Q: What is the target, and where does the binder sit?

A: It is a holin from Bacillota, possibly just one domain. The site is a largely hydrophobic helical surface with adjoining loops. Every verdict on binding comes from a prediction, and the structures too are computed rather than measured.

Q: The target sequence is: MNLELSNYVVLTGILIVTGLFLNKWEPPIKKQYVALMLLVTGLALGHFMVDNKAYGFLIAGLVFYKDELVSEIKLVKESVLEVKKEKSELKGESK

The starting minibinder, with 87 residues in three helices, is: SQFDKDFKKEVKKFLKEVKKATSADDLLIAWFKFLVKIHSALQKFLRKEIKKGPSKGEEEEDEMMIEMLDFQKTALKNAIKKIEAQQ

Here is the predicted structure of the unmutated complex.
């Protein structure tokens, strides 16, 4: 039970390290192929570590597209956060 | 940097193993072994950072990261064993 949960965390960590390495390497290939390498890694490790290819695939996708996802989440938050932004301005937005 | 030199060396080794590979399992084993070496290079880098005498909090973070990288290396090695057992 806890071993399987631990394996999910470890799998996520491997995919994060792999994604950081692929970004640092910047191989001279299209980004679509870099994404494929990461997704295949996720599928394979998902299968072997947790018998759950879908989890590995999803985490690999999130790791590859994290900057794009963060930008989209920010846009949604900005349109909803009028109250929170007002609170932040009162508290310490001056950095 | 020393990490970049270690990385380039491991890329060359990986590409040699890719050329030797005769099956998809061989390619996957080569890729996972390469990832193990990348984890080791990161651990080596972090151990050098600890020797520089960082703050106590920074040292504890680096030590925790080294331990997490060990768990990840073990999981990769176990995956390699599973693939090899299928052969």

What happens on changing binder leucine 76 to isoleucine?

A: Leu76, in helix 3, rests against target Ile14 and Leu45. The candidate scores above the start and becomes the working design. Ile76 keeps only Ile14, but binder Phe32 and Ala79 now reach target Ala44 and Phe48, respectively. The different branching may let the helices settle closer.

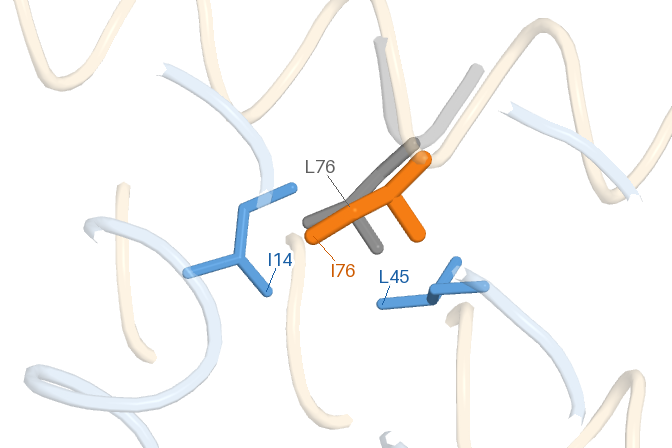
Leucine 76 to isoleucine, with the old side chain gray, the new one orange, and target Ile14 and Leu45 blue. These views use one predicted model apiece and draw its polar contacts as dashes; the discussion ignores those that don't recur across predictions.

Q: And binder phenylalanine 71 to glutamine?

A: Phe71, also in helix 3, grazes target Val10. The mutation is a predicted gain and is kept. Gln71 touches Val10 just as lightly, so that contact doesn't explain it; a polar group may suit this lightly packed spot.

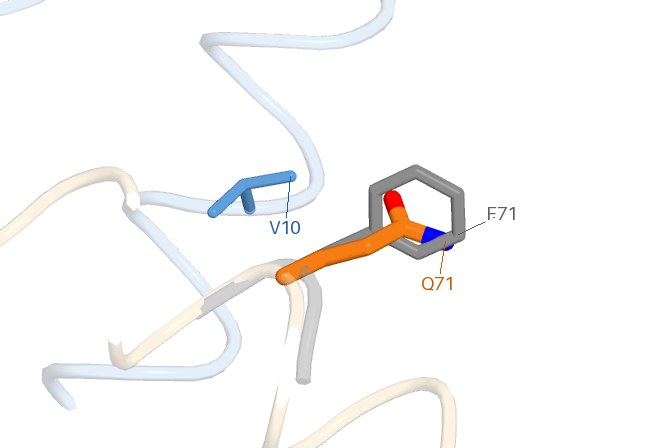
Phenylalanine 71 to glutamine, beside target Val10.

Q: Next door, glutamine 72 to methionine?

A: Gln72 lies against target Val10, Gly13 and Ile14. This ranks about level, so the working design stays. Methionine meets the same residues, perhaps because its length is similar.

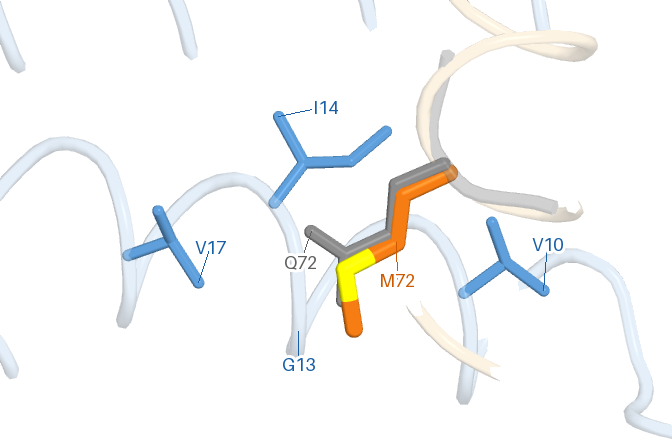
Glutamine 72 to methionine, with target Val10, Gly13, Ile14 and Val17.

Q: What about glutamine 72 to serine?

A: Starting from those same contacts, it ranks worse. Serine retains only target Ile14 and is probably too short to span the patch.

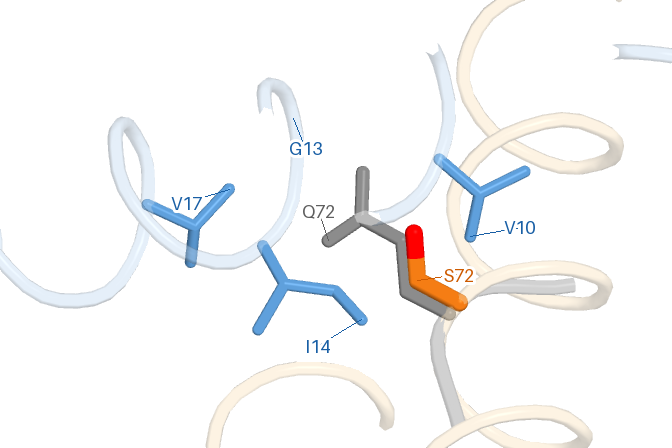
Glutamine 72 to serine, with target Val10, Gly13, Ile14 and Val17.

Q: In binder helix 2, leucine 28 to tryptophan?

A: Leu28 sits on target Ala44. The predicted loss is large. Tryptophan reaches target Val40, Thr41 and Ala44, but binder Phe32 loses Ala44, suggesting that the bulky ring displaces neighboring packing.

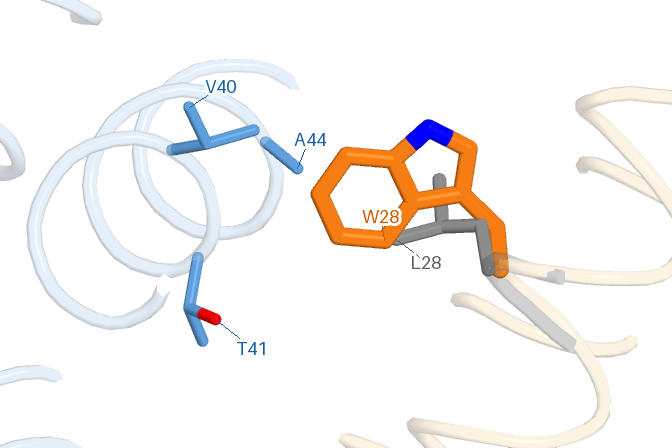
Leucine 28 to tryptophan, with target Val40, Thr41 and Ala44.

Q: How does binder glutamine 86 to arginine fare?

A: Gln86, at the end of helix 3, brushes target Phe48. The ranking hardly moves, and glutamine stays. Arginine also only skims Phe48, so the position seems peripheral.

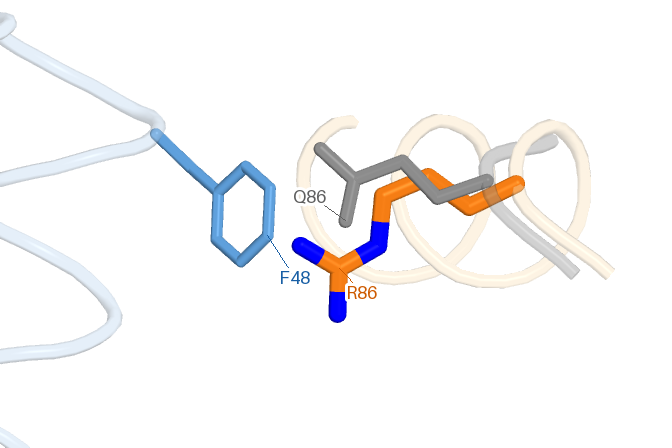
Glutamine 86 to arginine, near target Phe48.

Q: And binder tryptophan 31 to phenylalanine?

A: From helix 2, Trp31 presses on target Met37 and hydrogen-bonds to Thr41. The candidate scores far below the working design. Phenylalanine contacts target Thr18 and Met37 but has no ring NH to donate to Thr41, a likely cause.

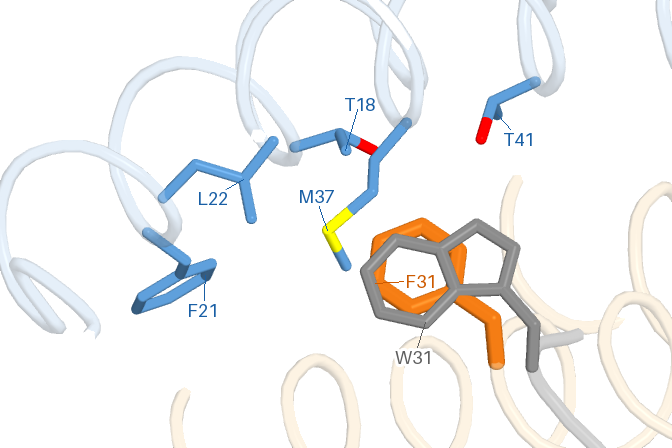
Tryptophan 31 to phenylalanine, with target Thr18, Met37 and Thr41.

Q: In binder helix 1, valine 11 to phenylalanine?

A: Val11 leans on target Trp25. This is a predicted loss. Phenylalanine keeps Trp25 and binder Met64 reaches target Met1, but the salt bridge from binder Asp4 to target Lys24 disappears. Extra bulk may shift the helix.

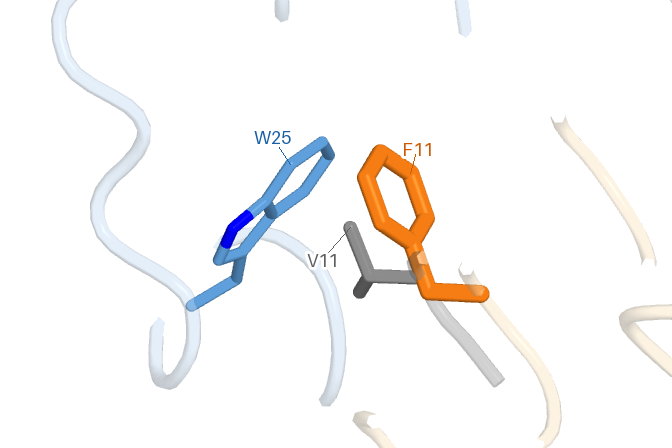
Valine 11 to phenylalanine, beside target Trp25.

Q: What of binder leucine 35 to lysine?

A: Leu35, in helix 2, covers target Thr18. Lysine ranks far worse. No reliable arrangement of the complex emerges, so its contacts are unknown; burying a charge in this hydrophobic face is plausibly costly.

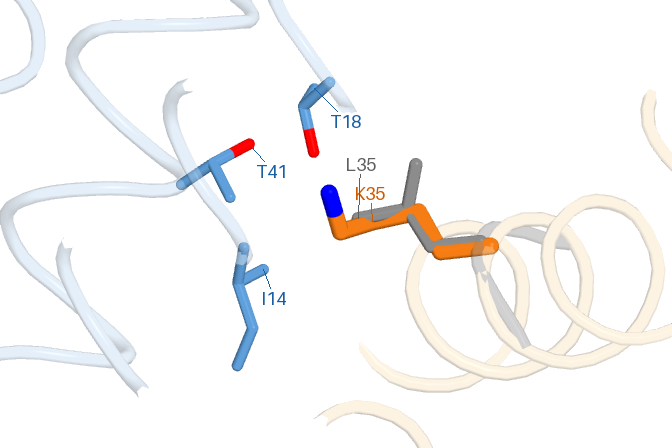
Leucine 35 to lysine, overlaid on the earlier pose with target Ile14, Thr18 and Thr41.

Q: And binder glutamine 86 to isoleucine?

A: Gln86 has only its glancing contact with target Phe48. The candidate scores about the same and isn't kept. Isoleucine does settle against the ring, but packing at this edge apparently adds little.

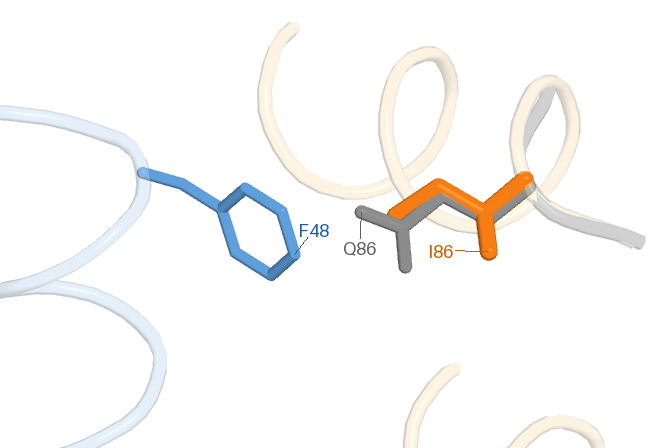
Glutamine 86 to isoleucine, near target Phe48.

Q: How about binder histidine 39 to valine?

A: His39, in helix 2, meets target Val17. A large predicted loss follows. Valine scarcely reaches Val17, suggesting that hydrophobicity can't make up for a shorter side chain.

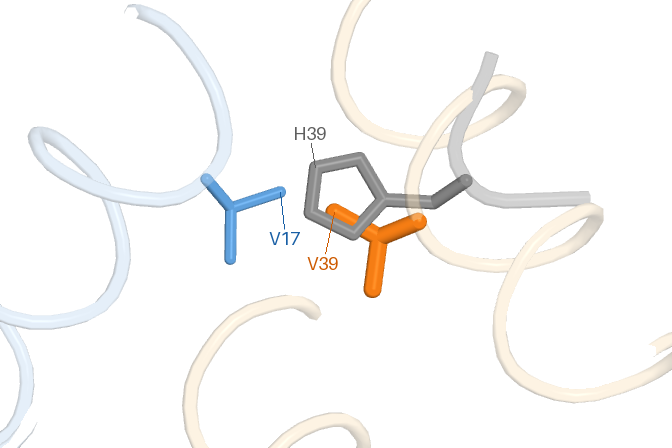
Histidine 39 to valine, beside target Val17.

Q: And binder leucine 35 to phenylalanine?

A: Replacing the leucine over target Thr18 this way scores far below the working design. Again the binder can't be placed with confidence. Since phenylalanine is uncharged, leucine's size and shape probably matter too.

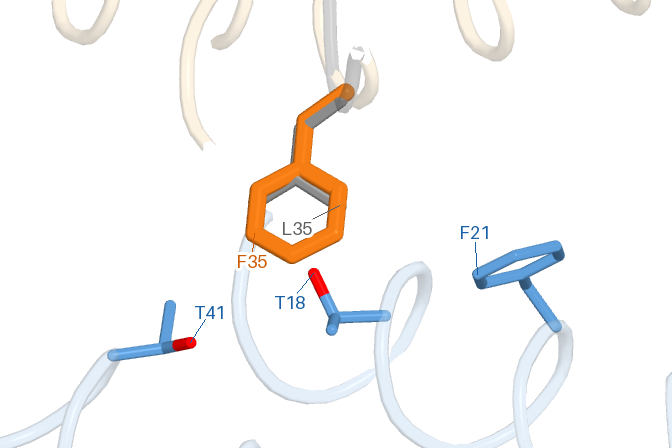
Leucine 35 to phenylalanine, overlaid on the earlier pose with target Thr18, Phe21 and Thr41.

Q: What about binder isoleucine 38 to glycine?

A: Ile38, in helix 2, rests on target Phe21. The mutation brings a large predicted gain and joins the working design. Glycine hardly touches Phe21, while binder Phe34 trades Phe21 for target Trp25. Binder Trp31 also gains Trp25, and binder Phe7 gains target Lys24. Removing the side chain may make room for Phe21, letting the surrounding aromatic rings close in.

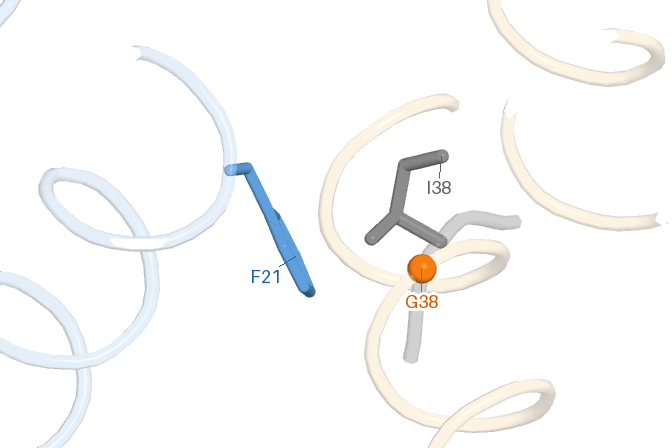
Isoleucine 38 to glycine, beside target Phe21.

Q: Then glycine 38 to tyrosine?

A: Gly38 only grazes target Phe21. Tyrosine ranks worse. It contacts target Val17 and Phe21, and binder Val11, Trp31 and Phe34 gain Phe21, but binder Phe14, Trp31 and Phe34 lose target Trp25. Filling the space seems to sacrifice more valuable packing.

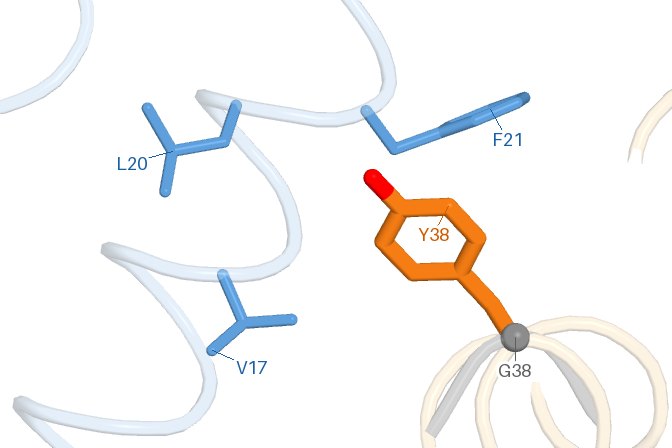
Glycine 38 to tyrosine, with target Val17, Leu20 and Phe21.

Q: With Gly38 in place, what does binder glutamine 72 to methionine do?

A: Gln72 still spans target Val10, Gly13 and Ile14. This time the predicted loss is large. Methionine keeps those contacts, yet binder Phe7, Trp31 and Leu35 lose target Lys24, Trp25 and Phe21, respectively. The fit around Gly38 may be less tolerant of shifts elsewhere, making a once neutral mutation costly.

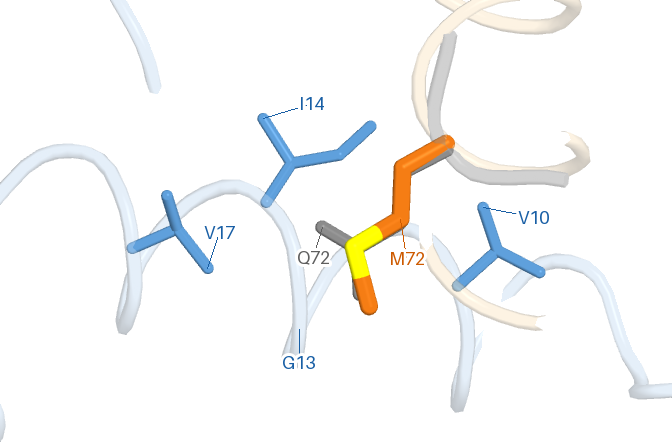
Glutamine 72 to methionine, with target Val10, Gly13, Ile14 and Val17.

Q: And binder valine 11 to tyrosine?

A: Val11 sits against target Trp25. The candidate ranks far worse. Tyrosine finds no lasting partner, binder Phe14 and Trp31 lose Trp25, and binder Phe7 loses target Lys24. As with phenylalanine, a large ring probably crowds this cluster.

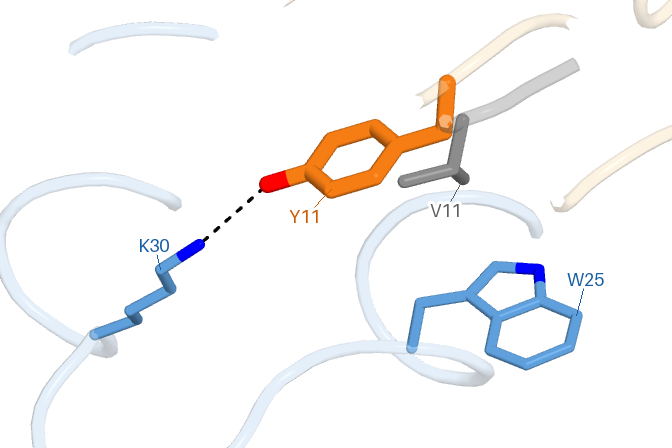
Valine 11 to tyrosine, with target Trp25 and Lys30.

Q: What about binder glutamate 67 to aspartate?

A: Glu67, in helix 3, skims target Met1 and Leu3. The two designs are roughly tied, so glutamate stays. The shorter aspartate makes no consistent contact, suggesting those light touches matter little.

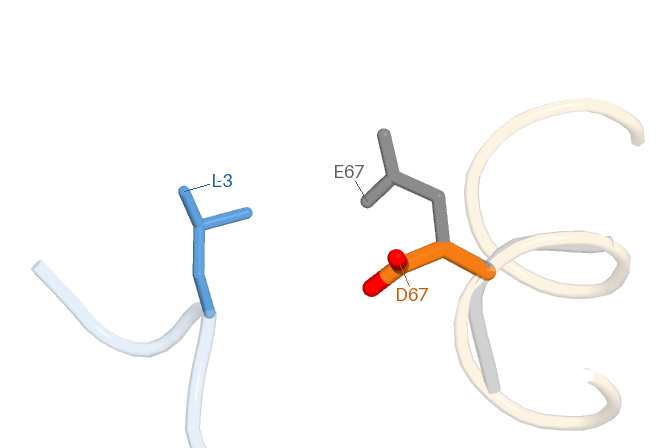
Glutamate 67 to aspartate, near target Leu3.

Q: Which design ranks best overall?

A: The one combining leucine 76 to isoleucine, phenylalanine 71 to glutamine and isoleucine 38 to glycine. It scores far above the start, with a confidently predicted interface.

Its sequence is: SQFDKDFKKEVKKFLKEVKKATSADDLLIAWFKFLVKGHSALQKFLRKEIKKGPSKGEEEEDEMMIEMLDQQKTAIKNAIKKIEAQQ

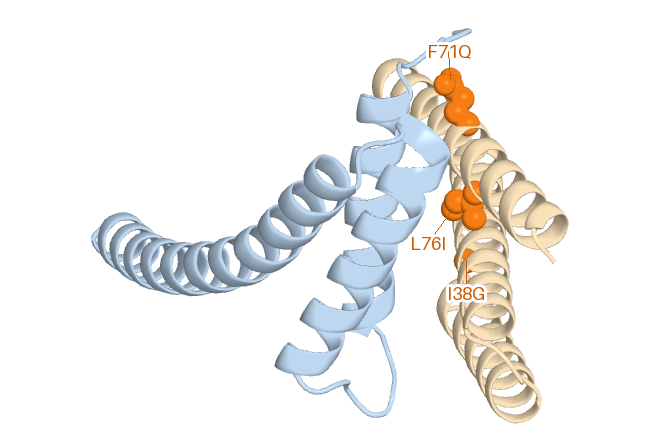
The final complex, with the target pale blue, the binder pale orange and the side chains changed from the start as orange spheres.

Q: So what does this target want from a binder?

A: The predictions favor a closely fitted hydrophobic face with room for target Phe21. On binder helix 2, that means glycine at 38, leucines at 28 and 35, histidine's reach at 39, and Trp31 with its hydrogen bond to target Thr41.

Around target Trp25, they favor the binder's compact Val11 among aromatic Phe7, Phe14, Trp31 and Phe34. Alongside, binder Asp4 and Lys8 form modelled salt bridges to target Lys24 and Glu26.

On binder helix 3, they favor Ile76 against target Ile14, Gln72 across target Val10, Gly13 and Ile14, and polar Gln71, which in the final model hydrogen-bonds to the backbone of target Leu3 and Leu5.

They disfavor large rings at binder positions 11, 28, 35 and 38, lysine at 35, phenylalanine at 31, short side chains at 39 and 72, and Met72 alongside Gly38. The mutations at 67 and 86 make little difference. An added contact is best judged by what its neighbors lose.